# Side-chain recognition between a nanobody and an acetyltransferase

The target was [ribosomal protein bS18]-alanine N-acetyltransferase from Marinobacterium.

Target sequence: MNTPLFRRATADDLNLLLALDDSCFDDPWSAKLWQQMLTNSKRYVCWLLLGERPMGFILFSHVLDEAELMRIGVHPQVRNEGHARAMLTQAQGVLEQRGVGAFYLEVRDSNSAAQHLYHSCGWRLDGRRRNYYPTEDGTEDALLFNRVLD

Starting nanobody (VHH), numbered sequentially along the chain: EVQLVESGGGLVQPGGSLRLSCAASGFTFRFYAMSWVRQAPGKGLEWIGTILRAGSTDYNPSLKSLVTISRDNSKNTLYLQMNSLRAEDTATYYCAAIFPLGASYEDLDFDYWGQGTTVTVSS

Here is the predicted structure of the unmutated complex.
Amino acid sequence: MNTPLFRRATADDLNLLLALDDSCFDDPWSAKLWQQMLTNSKRYVCWLLLGERPMGFILFSHVLDEAELMRIGVHPQVRNEGHARAMLTQAQGVLEQRGVGAFYLEVRDSNSAAQHLYHSCGWRLDGRRRNYYPTEDGTEDALLFNRVLD
Amino acid sequence: EVQLVESGGGLVQPGGSLRLSCAASGFTFRFYAMSWVRQAPGKGLEWIGTILRAGSTDYNPSLKSLVTISRDNSKNTLYLQMNSLRAEDTATYYCAAIFPLGASYEDLDFDYWGQGTTVTVSS
Repeated sequence: MNTPLFRRATADDLNLLLALDDSCFDDPWSAKLWQQMLTNSKRYVCWLLLGERPMGFILFSHVLDEAELMRIGVHPQVRNEGHARAMLTQAQGVLEQRGVGAFYLEVRDSNSAAQHLYHSCGWRLDGRRRNYYPTEDGTEDALLFNRVLD
Repeated sequence: EVQLVESGGGLVQPGGSLRLSCAASGFTFRFYAMSWVRQAPGKGLEWIGTILRAGSTDYNPSLKSLVTISRDNSKNTLYLQMNSLRAEDTATYYCAAIFPLGASYEDLDFDYWGQGTTVTVSS
């Protein structure tokens, strides 16, 4: 079967998520942080995208009728194949069915690819936090996106 | 510079009501979850409740029937309505702000804190 599986992550997936996070980011989260989030499954909702090998993950926090995209990663070997869009679309659909009416995220001002992705998924630019991200030579703004349902 | 300034505290009779305000400046208020926290004399901090960016509220279960939290993003102001006050509600009341990503307001680890306003419930 060539279609990737998109399924909810559980605490049993800790080592898989640690390895994926490390492959996706220069500053992966600690095992302790991941364990806390996977254990608190009412607040934190994580999905895995699984092919023959792990392909990606998406993590939201969910409180009442709001959700915030906390982290999304696609393994470098399968980037630019539409997987981030697929994960985002599917996760949002599930959360909407659970009663979420507002979605939020922040992204680096310089990350044009992610910004185009979010726009194409129905997110709107809502604001800016100046000097939010450190860089080698100073700071970089965060752009704030939301998707508020009618 | 960030400021959170509480007001509306004072002396109130048992059974009375009081509305506290928190005026925010120096940050974009509508991006933050906002909380009320209190500290009775000689006691630790007690979380009262949190209001999310779009207005949904989460309350300390032991206080839920006594309090209502609201916000007005156009005025950068947070409110706490307290009813049926008792002597045990005597405390300093703090406004606090947290940016939601990666944060838990139950841990009282807020980005910004006000200086507090004192409420005394006494005959």

Every structure and every effect on binding described here was computed, not measured.

## CDR2 at the target's L64–D65 loop

The first mutant changed S to G at position 56, where the serine had rested against target L64 and hydrogen-bonded to D65. It ranked far worse than the starting design, which remained the baseline. No reliable binding pose emerged, perhaps because glycine both removed the side chain and loosened the loop.

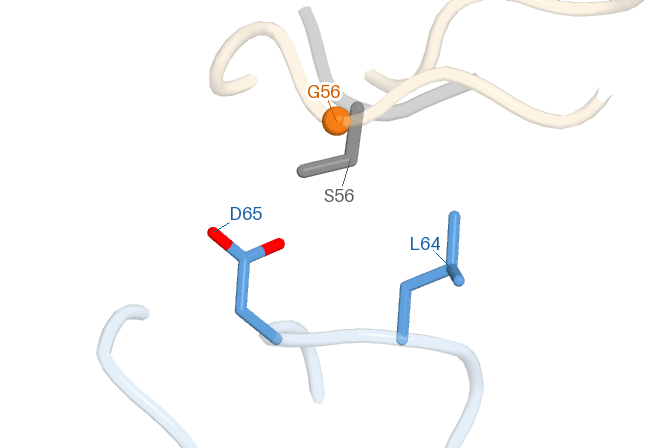
S to G at position 56, with the old side chain in gray, the new residue in orange and target L64 and D65 in blue. In every panel, a dashed line is a polar contact in that particular model; only those that persist from model to model count as bonds in the text.

## CDR3 packing and the CDR1 charge pair

Two CDR3 replacements came together: L to W at position 101 and Y to M at position 105. The leucine had lain against target E68 and M70, and the tyrosine against V63. This mutant ranked much worse and could not be placed on the target with confidence. Tryptophan may have been too bulky, although the two effects could not be separated.

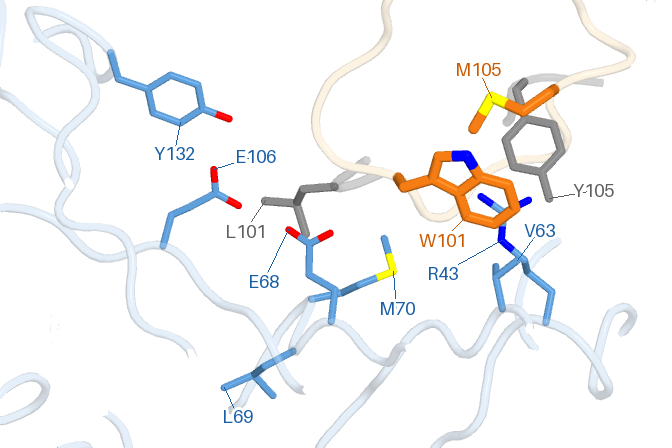
L to W at position 101 and Y to M at position 105, shown with target V63, E68 and M70.

In CDR1, R to F at position 30 replaced an arginine that formed a salt bridge with target D126 and a hydrogen bond to its backbone. The ranking fell steeply, and the model found no convincing pose. Phenylalanine can supply neither interaction, which suggested that D126 needed a positive partner.

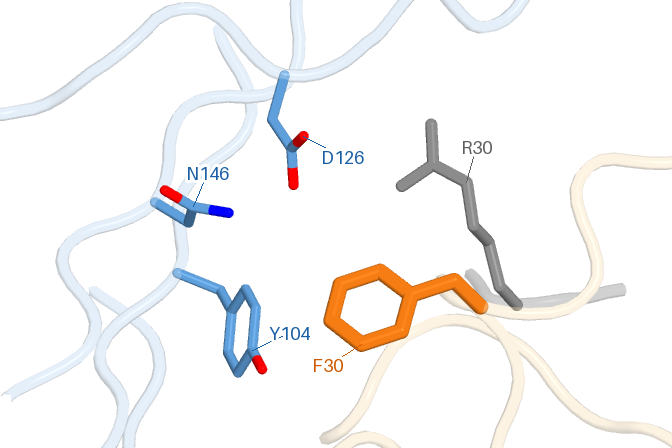
R to F at position 30, near target Y104, D126 and N146.

L to G at position 101 removed the side chain that met target E68 and M70. The result ranked far worse than the baseline, with no dependable pose. Lost packing, a more flexible CDR3 or both could have been responsible.

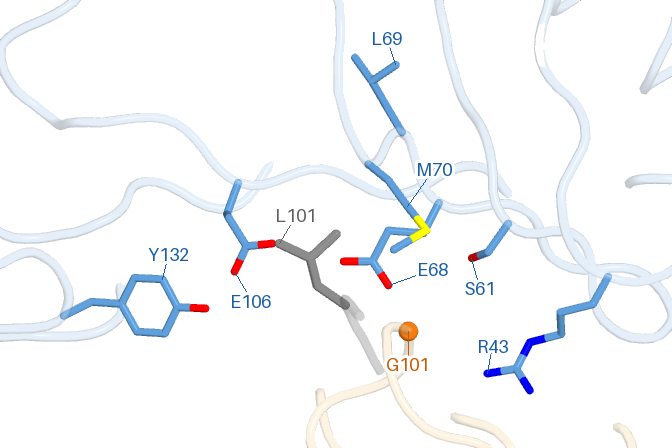
L to G at position 101, shown with target R43, E68 and M70.

## The glutamates of the target's strands

P to R at position 100 exchanged a CDR3 proline that only grazed target E68. This mutant ranked better and became the baseline. R100 formed a salt bridge with target E106, while the neighboring binder residue F99 gained packing against target Y132. The long, positive side chain probably helped by reaching an acidic patch that proline had left unpaired.

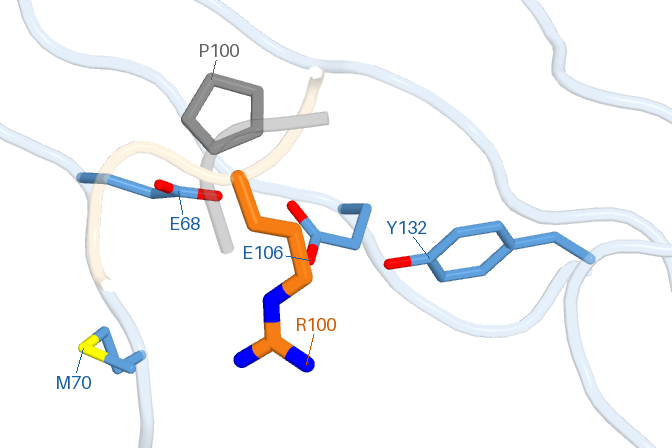
P to R at position 100, among target E68, M70, E106 and Y132.

With R100 in place, R to E at position 53 reversed a charge in CDR2. The arginine had leaned on target Y104 and held E66 through a salt bridge and a backbone hydrogen bond. The mutant ranked far worse, and its placement was uncertain. A carboxylate facing target E66 would be expected to turn attraction into repulsion.

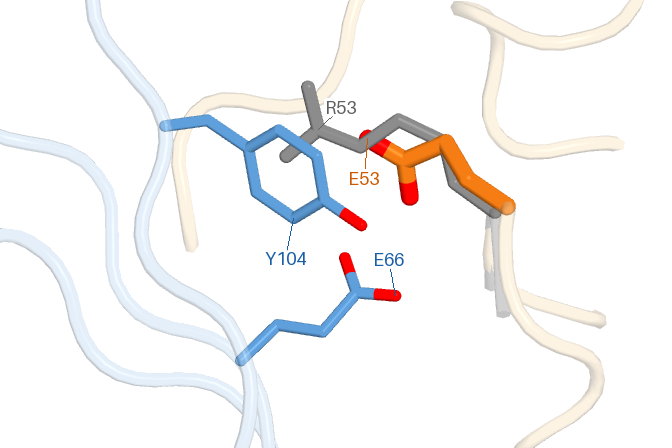
R to E at position 53, shown with target E66 and Y104.

## The contacts at target L144 and R43

F to Y at position 31 added a hydroxyl to a CDR1 ring that sat against target L144. The ranking hardly moved, and the baseline was kept. Tyrosine made the same contact, and binder S56 regained its packing against target L64. The hydroxyl apparently found no useful partner.

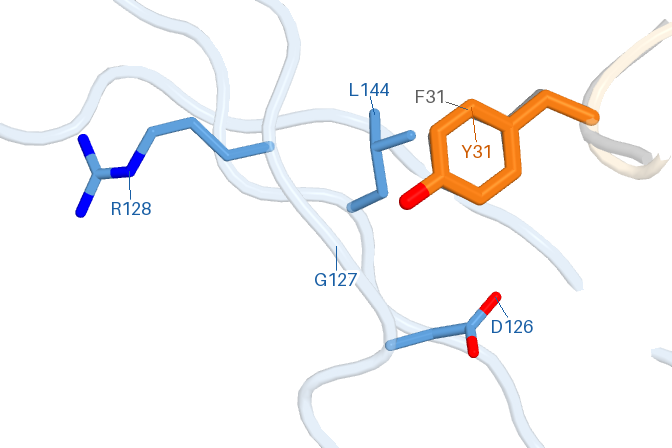
F to Y at position 31, beside target D126, G127, R128 and L144.

A to M at position 103 lengthened a CDR3 residue that by then only brushed target R43. This mutant ranked about level with the baseline and was not retained. Methionine made only glancing contact with target R43, Y44 and M70, probably too little to matter, while binder S56 again settled against target L64.

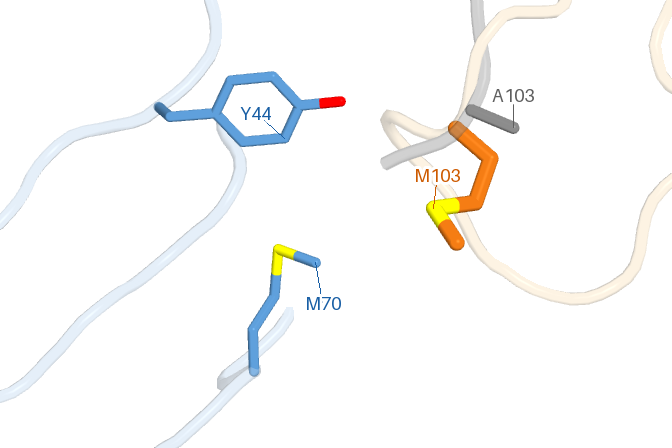
A to M at position 103, near target Y44 and M70.

## CDR1 together with the binder's leucines

The next mutant combined Y to E at position 32 with L to I at position 101. Y32 had hydrogen-bonded to target R129. In this baseline, L101 lay against target E66 and made backbone hydrogen bonds to R43 and E68. The pair ranked worse.

E32 formed a salt bridge with target R129, while I101 met target W29 and M70 without the former backbone bonds. Binder F99 lost its packing against target R129, Y132 and L144, and binder R53 came close to the like charge of R129. These costs plausibly outweighed the new salt bridge and a renewed contact between binder S56 and target L64, but neither replacement could be blamed alone.

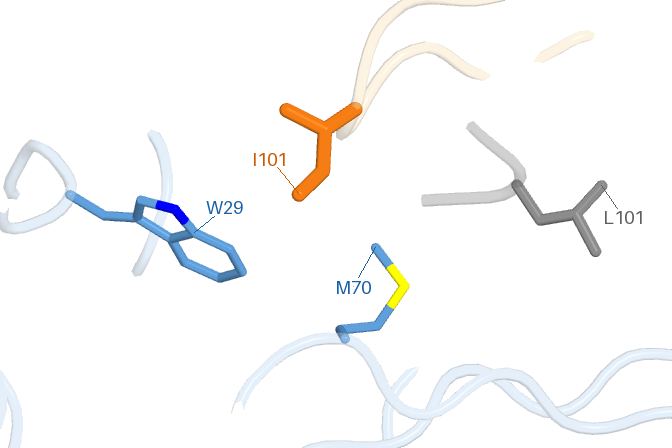
L to I at position 101, with target W29 and M70.

R to Y at position 30 was paired with L to Y at position 52. The arginine had bonded to target D126, and the CDR2 leucine had covered target V63, L64 and E66. Together they ranked far worse. The nanobody adopted a different pose, with Y30 against target L33 and Y52 against target R129 and Y132. Losing the charge at position 30 may have sufficed, as the earlier phenylalanine suggested, so the effect of Y52 stayed unknown.

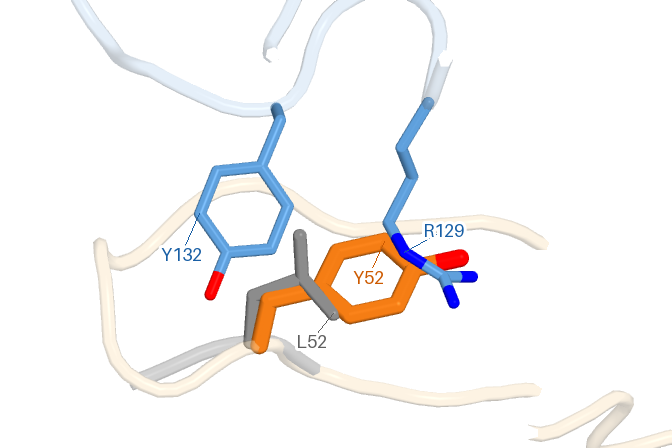
L to Y at position 52, with target R129 and Y132.

## CDR3 beside target R43

A to I at position 103 put a branched side chain where alanine had scarcely reached target R43. The ranking was essentially unchanged, and alanine stayed. Isoleucine touched R43 just as lightly, consistent with a position on the rim of the interface.

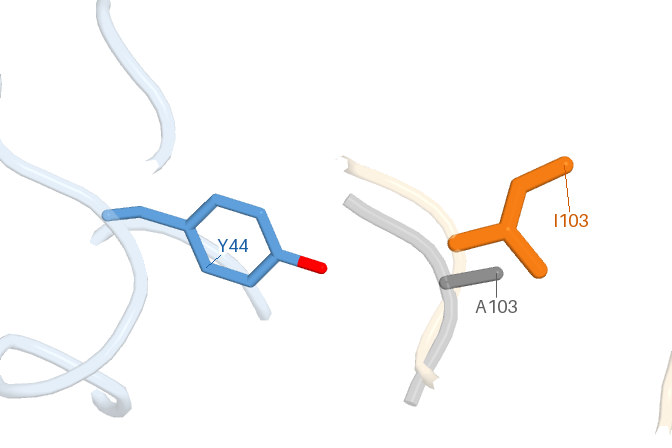
A to I at position 103, near target Y44.

## CDR1 across the strands bearing target D126 and L144

R to K at position 30 came with F to M at position 31. The arginine had engaged both the side chain and the backbone of target D126, and the phenylalanine had rested on L144. The mutant ranked better, and both replacements joined R100 in the baseline.

K30 kept the salt bridge without the hydrogen bond to the backbone, while M31 spread across target Y104, D126, L144, F145 and N146. Binder Y32, R53 and F99 gained packing against target L144, E66 and Y104, respectively. In exchange, F99 left target R129 and Y132, and binder A54 lost its backbone hydrogen bond to target E66. Flexible methionine may have fitted the strands more closely than a rigid ring, though neither replacement was tested alone.

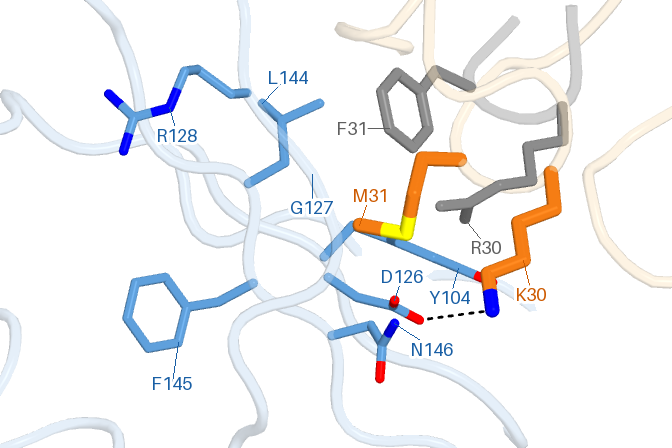
R to K at position 30 and F to M at position 31, with target Y104, D126, L144, F145 and N146.

## CDR2 and CDR3 along target V63 to E68

R to N at position 53 was combined with L to Y at position 101. R53 had packed against target E66 and Y104, with a salt bridge and a backbone hydrogen bond to E66. L101 had touched target V63 and bonded through its backbone to R43 and E68. A far worse ranking followed, with no trustworthy pose. Asparagine could not preserve the salt bridge and tyrosine may have crowded the site, but their shares in the loss were unresolved.

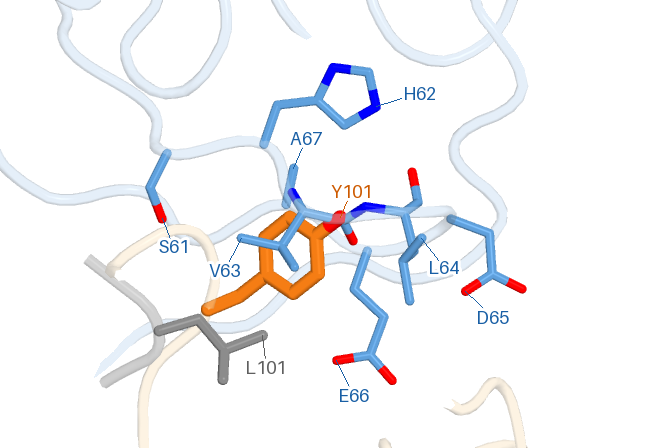
L to Y at position 101, beside the target stretch from S61 to A67.

S to K at position 56 replaced the serine that hydrogen-bonded to target D65. It ranked about the same as the baseline and was not carried forward. Lysine lay against D65 without forming a salt bridge, and binder A54 recovered its backbone bond to target E66. Set beside the glycine result, this suggested that having a side chain here mattered more than serine's particular hydrogen bond.

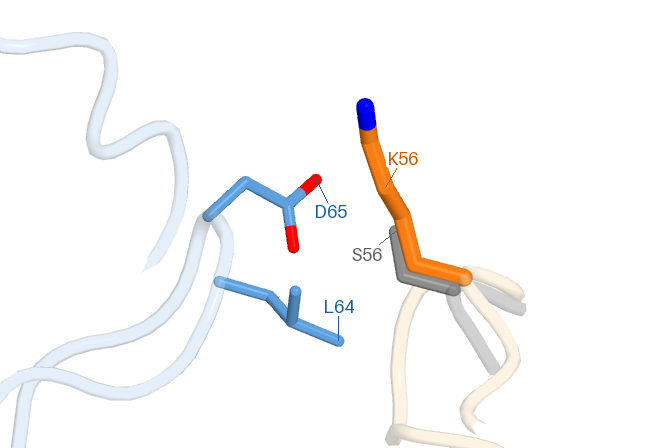
S to K at position 56, with target L64 and D65.

## The nonpolar side chains of CDR1 and CDR3

M to Y at position 31 accompanied L to G at position 101. Methionine had covered the target patch around Y104 and L144, while leucine had contacted target V63, R43 and E68. The mutant ranked far below the baseline.

Y31 hydrogen-bonded to the backbone of target D126 but packed only against L144, and G101 made no lasting contact. Binder Y32, R53 and F99 lost their packing against target L144, E66 and Y104, respectively. Some earlier contacts returned: binder R53 paired with target E68, A54 bonded to target E66, and F99 met target R129. Since glycine at position 101 had been very damaging alone, it could have explained the fall without any harm from tyrosine.

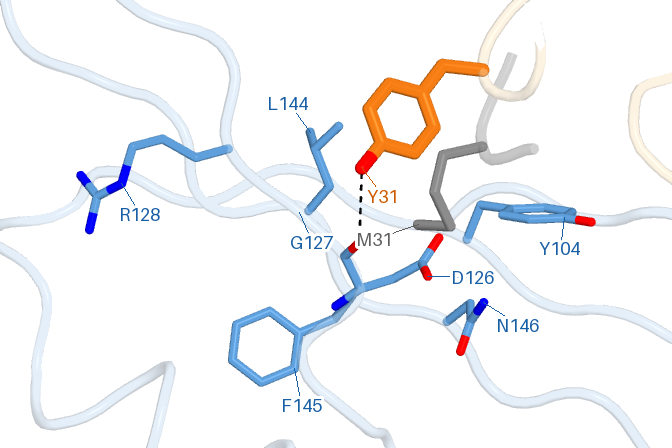
M to Y at position 31, among target Y104, D126, L144 and N146.

## The whole interface

The best design carried R to K at position 30, F to M at position 31 and P to R at position 100. It ranked far better than the starting nanobody, and its interface was predicted with moderate confidence.

Final sequence: EVQLVESGGGLVQPGGSLRLSCAASGFTFKMYAMSWVRQAPGKGLEWIGTILRAGSTDYNPSLKSLVTISRDNSKNTLYLQMNSLRAEDTATYYCAAIFRLGASYEDLDFDYWGQGTTVTVSS

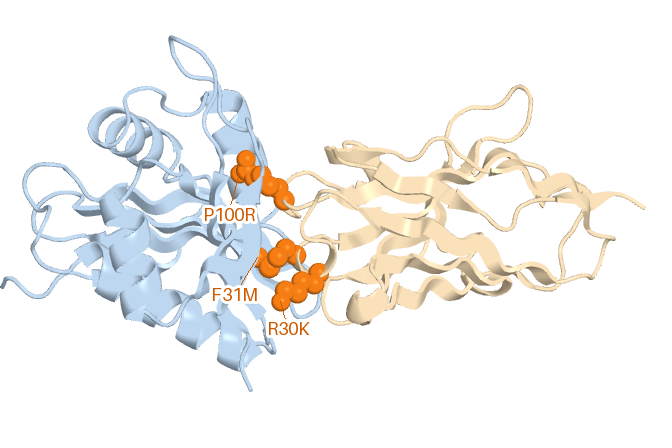
The final complex, with the target in pale blue, the binder in pale orange and the replaced side chains K30, M31 and R100 as orange spheres.

The predictions favored a binder that met this target's acidic residues with positive side chains: lysine or arginine at position 30 for target D126, arginine at 53 for target E66, and arginine at 100 for target E68 and E106. Nonpolar packing accompanied these charges. Methionine at position 31, favored together with K30, covered the strands around target L144, and binder F99 lay against target Y104 to E106. Binder L52 and L101 met target V63, with the backbone of L101 also supplying hydrogen bonds.

Tyrosine in place of F31, lysine at position 56, and methionine or isoleucine at 103 were tolerated without predicted gain. The predictions argued against an aromatic residue at position 30, loss of the positive charge at 53, and glycine at 56 or 101. Leucine remained the safest choice at position 101, since every mutant that replaced it ranked worse, although only glycine was tested there alone.